Student: The target is the putative conjugal transfer nickase/helicase TraI C-terminal domain-containing protein from Pseudomonas: MGGAFIAWVKAGAASHKLIINDTKALIHTVDDTAMLVTPGIFKRYVLEHPELEKIVGKPGTAAWQHVQRAFEKEKSHQKTSKQLNIWTYDVIGPRKTTQLRGYLLLDPKLIFPEQPMNNPSLRRVTEGAAE

The starting antibody Fv, numbered sequentially along its heavy (HC) and light (LC) chains, is: VH: QVQLVQSGAEVKKPGASVKVSCKASGYPFTSYHLSWVRQAPGQGLEWMGVIRYDGSTKYAQKLQGRVTMTTDTSTSTAYMELRSLRSDDTAVYYCARSSLRGLGVWGQGTTVTVSS VL: DIQMTQSPSSLSASVGDRVTITCRASEDILHYLSWYQQKPGKAPKLLIYAAKFLQTGVPSRFSGSGSGTDFTLTISSLQPEDFATYYCQQSYGRTTFGQGTKLEIK

Modelled complex:
């Protein structure tokens, strides 16, 4: 499940089915890596794979949460200095600042054969171990 | 094409100050932090400090009080000033672009010689 | 500050040899370790990030491994252009470098 999700993100980025660095994008380039916006990226995966609602949508747990847990078990993501999984970024807009939360990949080559430039509108809020 | 181009070599006397510039091109300047690293002749790499995208700084404890790092975002240029120079400050000074990967892009280095 | 200790301090090896350089952190730094190559008169060049991933343009004969406190850089088949000094660097806390490993081709 986690590997299939990552492959789906890679294919969606390559085909432009998943937009990148737009205000509504679920994938951003930050800190020389890829950010996957949570919960949106997992909900989008379930929306495109409705069979998952039948298998994993048992009472008490949503299907997208099973995808999220499967992704975390791949251990493809960076942890914060407090060993948390999720990073927070400010989105600097022309009139206001909002926030996004997501996972940072250890290796952006998992989804980008060539890393795009960082999205200049995002600023890291979560204190990382680096700097 | 990402580049960091540093100012030229400097010869200084003990007690003087030096200010090295680092001009960035080919990337969004405020999307990265910038570190300064020096290397005395025949020695290893010594981290001096970092200036973050918001202008905040963190310096190596050994240099606290003698170093000031600044940026000019309108010219995409970073500056490192080292004051009260001593002969053991003789080194090559590098700027390097910082991210969660580490120091992915380096300037060419600036030789600073401190001699009487 | 976190201390980074490299072993060996220097070594000589022949073209085609497998070379291993180790780096030990004084505390758990997770995956926040990078490896650099520096040739005489040149700036350092990033080789490996996050302990094991190759920077773009780095030959596949270079590899990194480890997590926590013990890390290894391996060159699987040494080439003449690999003559250099190698540094590890942690970025978990305030940045520190290992003391360097000088690799001589012989």
């Amino acid at each position: 499940m986690g590997g299939a999700f990552i492959a789906w993100v890679k294919a969606g980025a390559a085909s432009h089915k998943l937009i990148i660095n737009d205000t509504k994008a679920l994938i951003h380039t930050v800190d020389d890596t890829a950010m996957l916006v949570t919960p949106g990226i997992f909900k989008r995966y379930v929306l495109e794979h409705p069979e998952l609602e039948k298998i994993v949508g048992k009472p008490g747990t949503a299907a997208w949460q099973h995808v999220q847990r499967a992704f975390e078990k791949e251990k493809s993501h960076q942890k914060t200095s407090k060993q948390l999984n999720i990073w927070t970024y400010d989105v600097i807009g022309p009139r206001k600042t909002t926030q996004l939360r997501g996972y940072l990949l250890l290796d952006p080559k998992l989804i980008f054969p060539e890393q795009p430039m960082n999205n200049p509108s995002l600023r890291r809020v979560t204190e990382g171990a680096a700097e | 094409q990402v580049q960091l181009v540093q100012s030229g070599a400097e010869v200084k006397k003990p007690g003087a100050s030096v200010k090295v510039s680092c001009k960035a091109s080919g990337y969004p300047f405020t999307s990265y932090h910038l570190s300064w690293v020096r290397q005395a002749p025949g020695q290893g790499l010594e981290w001096m400090g970092v200036i973050r995208y918001d202008g905040s700084t963190k310096y190596a404890q050994k240099l606290q009080g003698r170093v000031t790092m600044t940026t000019d975002t309108s010219t995409s240029t970073a500056y490192m000033e080292l004051r009260s120079l001593r002969s053991d400050d003789t080194a090559v000074y590098y700027c390097a672009r910082s991210s969660l990967r580490g120091l992915g892009v380096w300037g060419q280095g600036t030789t600073v010689t401190v001699s009487s | 500050d976190i201390q980074m200790t490299q072993s060996p301090s220097s070594l000589s090896a022949s073209v085609g040899d497998r070379v291993t350089i180790t780096c030990r952190a004084s505390e758990d730094i997770l995956h926040y370790l990078s490896w650099y190559q520096q040739k005489p008169g040149k700036a350092p060049k990033l080789l490996i990030y996050a302990a094991k991933f190759l920077q773009t343009g780095v030959p596949s004969r270079f590899s990194g491994s480890g997590s926590g406190t013990d890390f290894t850089l391996t060159i699987s088949s040494l080439q003449p252009e690999d003559f250099a000094t190698y540094y590890c660097q942690q970025s978990y806390g305030r940045t520190t470098f290992g003391q360097g490993t000088k690799l001589e081709i012989k």

Tutor: All structures and binding changes here come from computed predictions of each variant's interface, not from measurements.

Student: How does LC His31Tyr + LC Ser91Gly affect affinity for the target?

Tutor: Predicted affinity decreases, so the starting antibody remains the working design. LC His31, in CDR-L1, rests against target Gln78 and Leu106. The larger tyrosine keeps Leu106 but trades Gln78 for a hydrogen bond to the backbone of target Lys79. In CDR-L3, LC Gly91 preserves serine's backbone bond to target Ala130. This step alone cannot tell us which substitution is responsible.

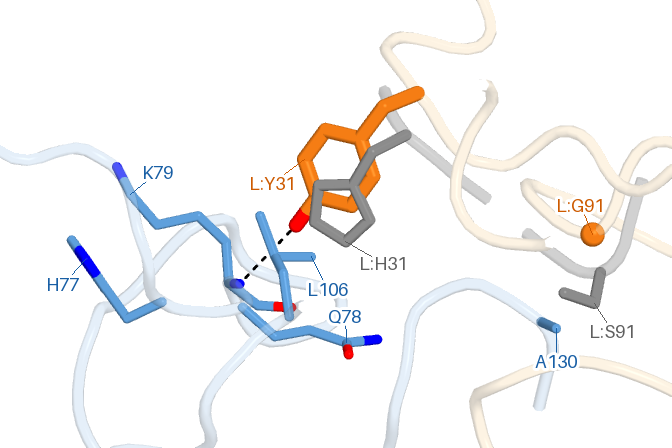
LC His31Tyr + LC Ser91Gly, with old side chains gray, new ones orange, and target residues including Gln78, Lys79, Leu106 and Ala130 blue. Dashes in these pictures mark polar contacts in a single prediction; the text counts only contacts that most of the models share.

Student: What does LC His31Asn do to binding?

Tutor: It greatly weakens predicted binding and is dropped. Asparagine loses target Gln78 and only grazes Leu106, which a new contact between HC Arg101 and target Pro108 does not offset. The small amide probably cannot cover this patch as a ring does.

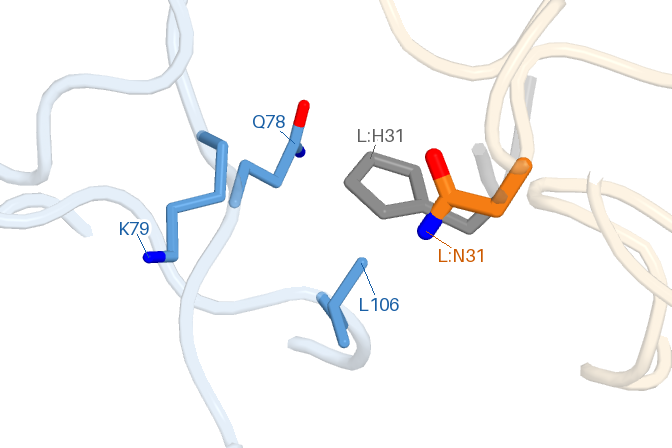
LC His31Asn beside target Gln78, Lys79 and Leu106.

Student: Does HC Leu100Pro + LC Ser91Ala + LC Gly93Lys hurt or help?

Tutor: It hurts badly in the prediction and is discarded. HC Leu100, in CDR-H3, ordinarily nestles among target Asp31, Gln78, Trp87 and Arg124. LC Ser91 bonds to target Ala130, while LC Gly93 has no lasting contact. Proline might distort CDR-H3, but the variant has no reliable bound structure to check.

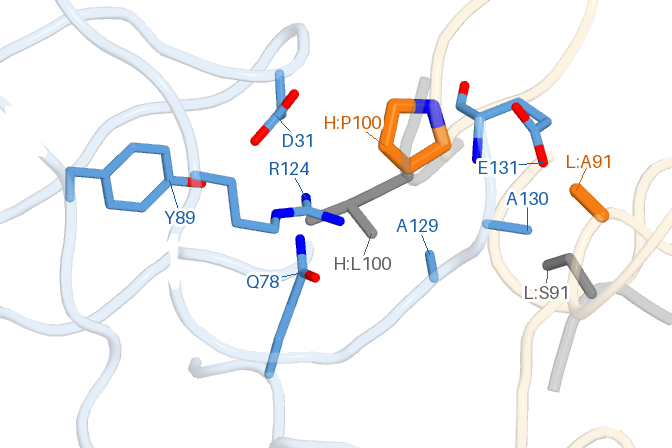
HC Leu100Pro + LC Ser91Ala near target Asp31, Gln78, Arg124 and Ala130.

Student: Can I order LC Tyr32Val + LC Phe53Leu without worrying about losing binding?

Tutor: No, binding is expected to drop sharply, so both rings stay. LC Tyr32 bonds to the backbone of target Lys79 and leans on Ala129, while LC Phe53, in CDR-L2, covers target Leu106 and Asp107. Smaller aliphatic side chains plausibly sacrifice that bond and some surface, although the variant's placement is uncertain.

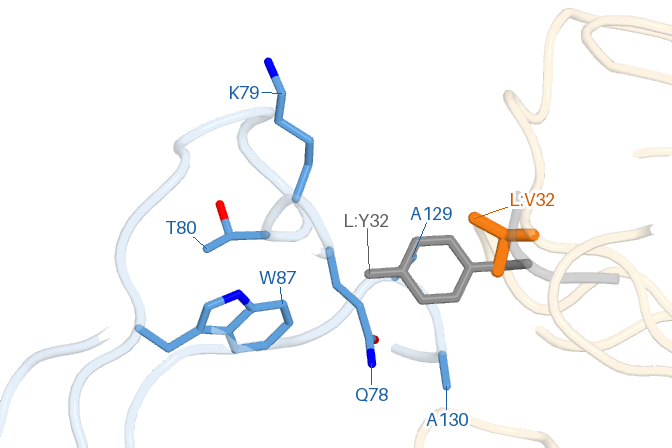
LC Tyr32Val near target Lys79, Trp87 and Ala129.

Student: Is HC Leu100Gly + HC Arg101Phe + LC Tyr92Arg tolerated?

Tutor: No, much of the predicted affinity is lost, and the working design stands. The step removes the leucine's bulk, the arginine beside target Asp32, and the tyrosine that bonds to the backbone of target Ser81. No convincing complex emerges, and any of these losses could matter.

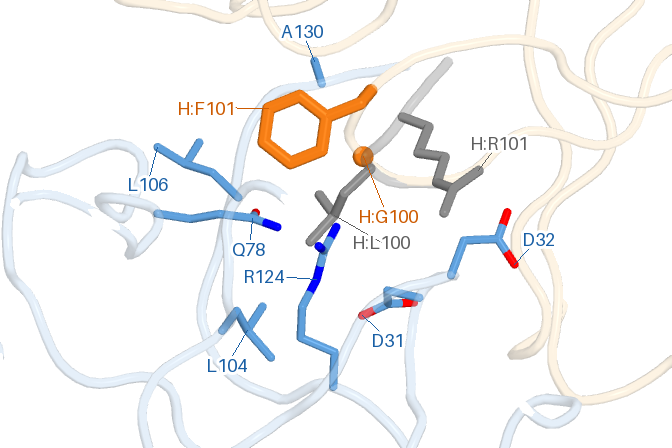
HC Leu100Gly + HC Arg101Phe near target Asp31, Asp32, Gln78 and Arg124.

Student: Evaluate the effect of HC Pro28His + HC Ser99Arg + LC His31Leu.

Tutor: Computed affinity falls steeply, and none is kept. HC Pro28 originally touches target Pro120, and LC His31 touches target Gln78 and Leu106. HC Ser99 fits against target Asp31 and Asp32, hydrogen bonding to the latter. Arginine may be too large there despite its attractive charge, but the new contacts cannot be modelled reliably.

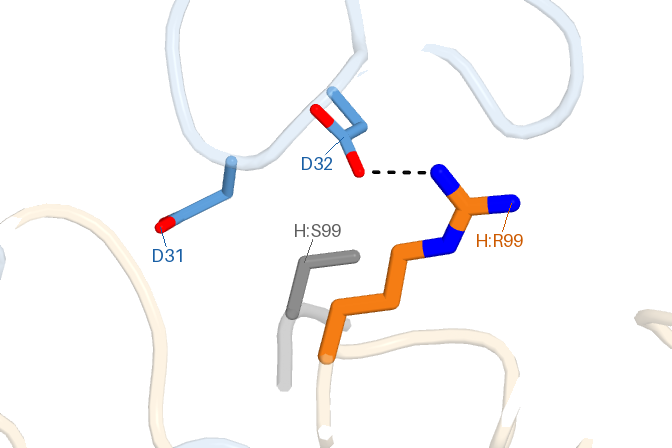
HC Ser99Arg beside target Asp31 and Asp32.

Student: What does HC Tyr32Lys + HC Leu100Y­-to-tyrosine, that is, HC Tyr32Lys + HC Leu100Tyr, do to binding?

Tutor: Nothing notable; predicted binding holds steady, and the working design is unchanged. HC Tyr32, in CDR-H1, touches and hydrogen bonds to target Asp32 and Asn118. Lysine forms a salt bridge with that aspartate but gives up the asparagine. HC Tyr100 lies against target Asp32, Thr33, Gln78 and Leu106, bonding to the backbones of target Leu106 and Ala130, while HC Ser99 loses target Asp31. Gains and losses may cancel.

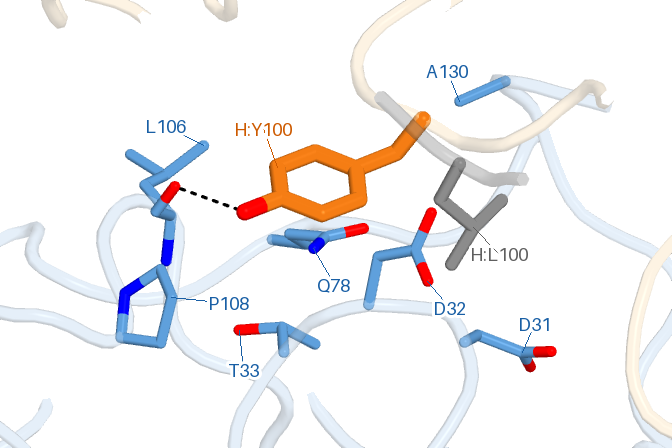
HC Leu100Tyr from the paired substitution, near target Asp32, Thr33, Gln78, Leu106 and Ala130.

Student: Does HC Leu100Tyr alone hurt or help?

Tutor: It helps predicted binding and enters the working design. Tyrosine keeps target Gln78, exchanges leucine's other partners for target Asp32, Thr33 and Leu106, and again bonds to the Leu106 backbone. A ring with a hydroxyl seems well suited to this partly polar site.

CDR-H1 contacts shift too. HC Tyr27 and Pro28 meet target Met117, and the HC Ser31 backbone bonds to target Asn118, while HC Pro28 leaves target Pro120 and HC Tyr32 leaves target Asp32. The comparison suggests that HC Tyr32Lys cancels the benefit in the previous step.

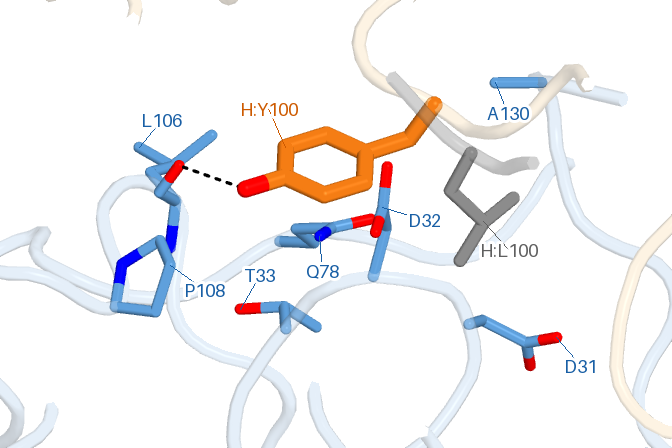
HC Leu100Tyr among target Asp32, Thr33, Gln78 and Leu106.

Student: Can I order HC Thr30Asn + LC Ser91Gly without losing binding?

Tutor: Yes, binding is predicted to improve, and both are carried forward. HC position 30 only brushes target Arg123 before and after. LC position 91, now just skimming target Ala129 and Ala130, adds a faint contact with Glu131. These contacts do not explain the gain. Since LC Ser91Gly also appears in the first step, LC His31Tyr becomes the likelier cause of that decline.

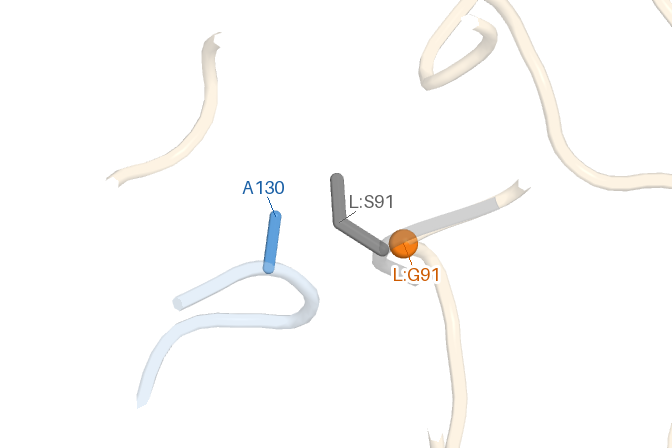
LC Ser91Gly beside target Ala130.

Student: Is HC Ser98Thr tolerated without loss of affinity?

Tutor: No, modelled affinity is lost, so serine stays. This CDR-H3 residue hydrogen bonds to the backbone of target Glu131, whereas threonine makes no stable contact. The salt bridge from HC Arg52 to target Glu131 also disappears, and HC Tyr32 loses a bond to the target Asn118 backbone while regaining contact with target Asp32. The added methyl group may disturb a close fit around the glutamate.

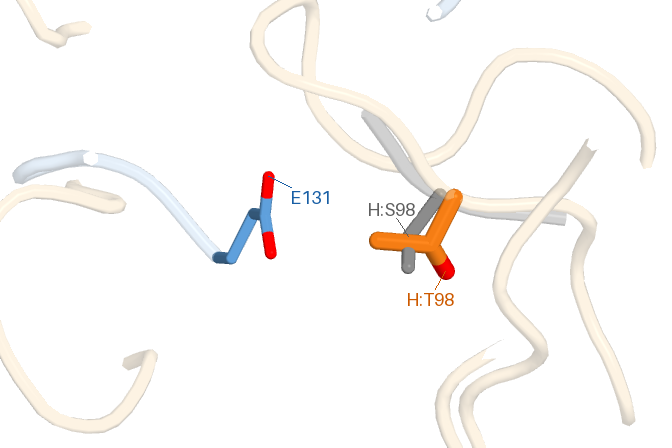
HC Ser98Thr beside target Glu131.

Student: How does HC Gly26Met + HC Ser99Arg affect affinity?

Tutor: Predicted affinity decreases greatly, and the pair is set aside. HC Gly26 only grazes target Met117, but HC Ser99 bonds to target Asp32 and the Glu131 backbone. Both variants containing HC Arg99 lack a dependable binding geometry, which suggests crowding there, though neither isolates it.

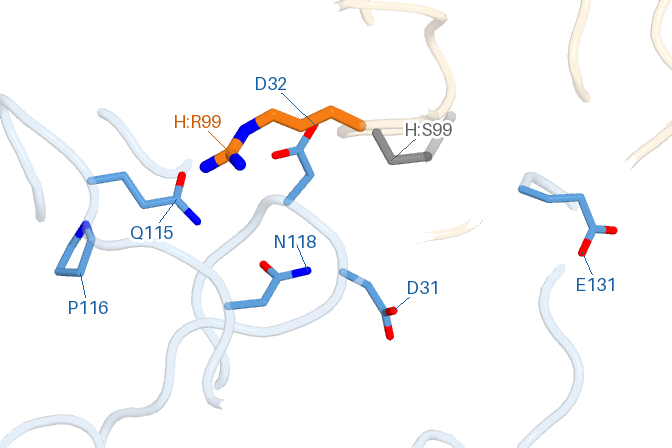
HC Ser99Arg overlaid on the earlier design's pose, near target Asp31, Asp32 and Glu131.

Student: What does HC Ser31Asn + HC Arg52Tyr do to binding?

Tutor: It severely weakens predicted binding, and neither is retained. HC Ser31 bonds through its backbone to target Asn118, and HC Arg52, in CDR-H2, pairs with target Glu131. Neutral tyrosine cannot supply that salt bridge. This is a plausible cause, but without a trustworthy structure the asparagine cannot be cleared.

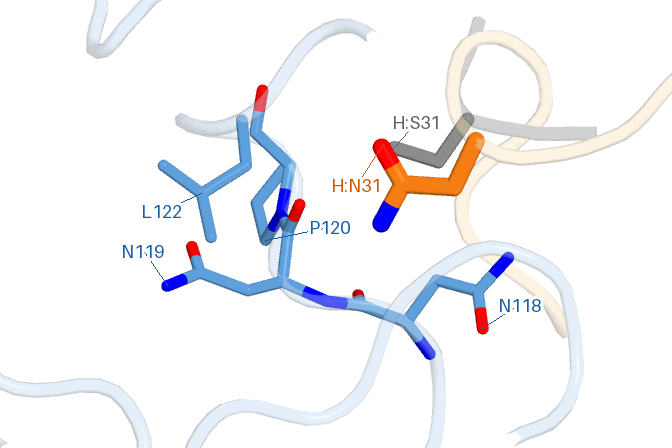
HC Ser31Asn overlaid on the earlier design's pose, near target Asn118, Asn119 and Pro120.

Student: Say whether HC Ser31Thr + LC Ala50Val + LC Tyr92His hurts or helps.

Tutor: It helps in the prediction, and all three join the working design. HC Thr31 keeps the backbone bond and now presses against target Asn118 and Pro120, perhaps through its extra methyl. LC Val50, like alanine, scarcely reaches target Leu106. LC His92 replaces tyrosine's packing against target Ala129 with a hydrogen bond to its backbone.

Elsewhere, HC Tyr32 trades its bond to the target Asn118 backbone for one to target Asp32, and HC Tyr53 meets target Asp31. HC Tyr27 and His33 lose target Met117 and Glu131, respectively. No single substitution can take the credit.

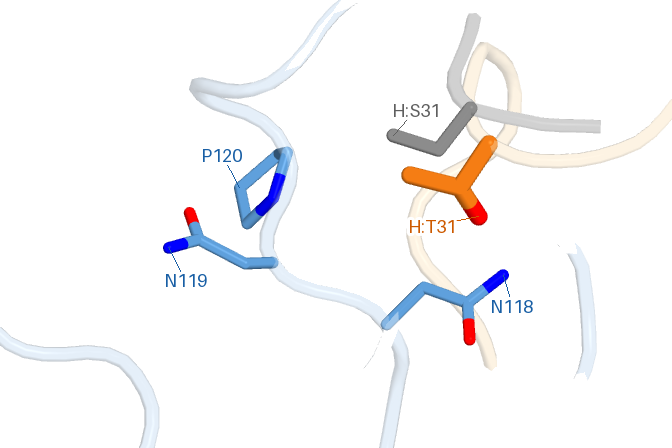
HC Ser31Thr beside target Asn118, Asn119 and Pro120.

Student: Can I order HC Asp54His without worrying about binding?

Tutor: Yes, binding is expected to hold steady, though the working design keeps aspartate. That CDR-H2 residue makes no consistent contact, and histidine only brushes target Arg123, so the position appears peripheral.

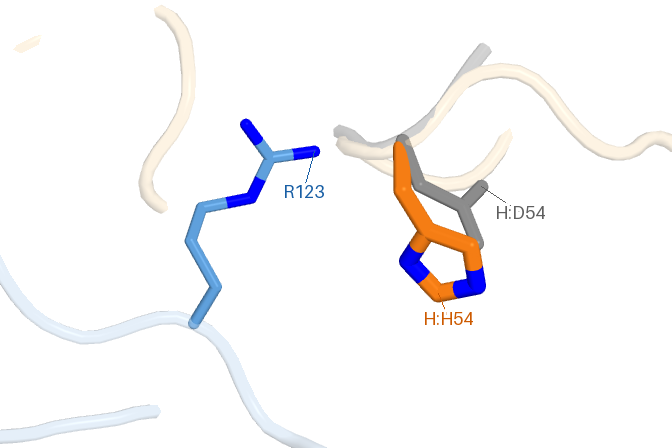
HC Asp54His beside target Arg123.

Student: Which design comes out best overall?

Tutor: The one with HC Thr30Asn + HC Ser31Thr + HC Leu100Tyr + LC Ala50Val + LC Ser91Gly + LC Tyr92His. It has a confidently modelled interface and is predicted to bind far better than the start: VH: QVQLVQSGAEVKKPGASVKVSCKASGYPFNTYHLSWVRQAPGQGLEWMGVIRYDGSTKYAQKLQGRVTMTTDTSTSTAYMELRSLRSDDTAVYYCARSSYRGLGVWGQGTTVTVSS VL: DIQMTQSPSSLSASVGDRVTITCRASEDILHYLSWYQQKPGKAPKLLIYVAKFLQTGVPSRFSGSGSGTDFTLTISSLQPEDFATYYCQQGHGRTTFGQGTKLEIK

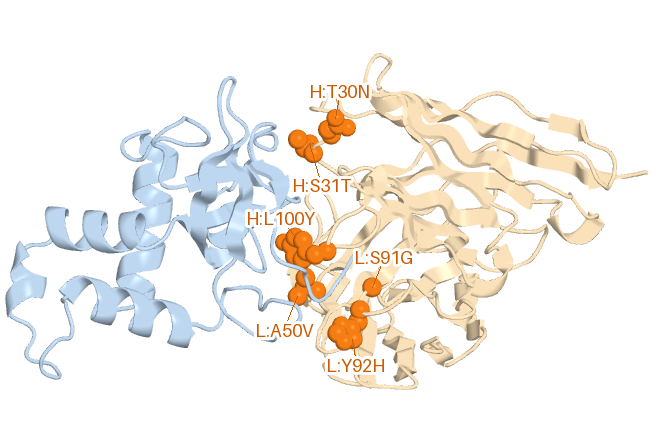
The final complex, with the target pale blue, the binder pale orange, and side chains that differ from the start as orange spheres.

Student: What does this target want from a binder?

Tutor: The predictions favor surrounding target Asp32 with polar partners: a small HC Ser99, a positive HC Arg101, and HC Tyr32. They also favor rings around target Leu106, namely LC His31, LC Phe53 and HC Tyr100, the only substitution that helps when tried alone. HC Arg52 supplies a positive charge for target Glu131, LC Gly91 and His92 bond to the backbone of that same tail, and LC Tyr32 lies against it. A compact HC Thr31 fits target Asn118 and Pro120, while LC Tyr49 bonds to target Asp107 and Lys109.

The clearest substitutions to avoid are LC His31Asn and HC Ser98Thr. With less certainty, because they come from combined substitutions, the predictions also disfavor arginine at HC 99, proline or glycine at HC 100, lysine at HC 32, and removing the interface arginines or the rings at LC 32 and 53.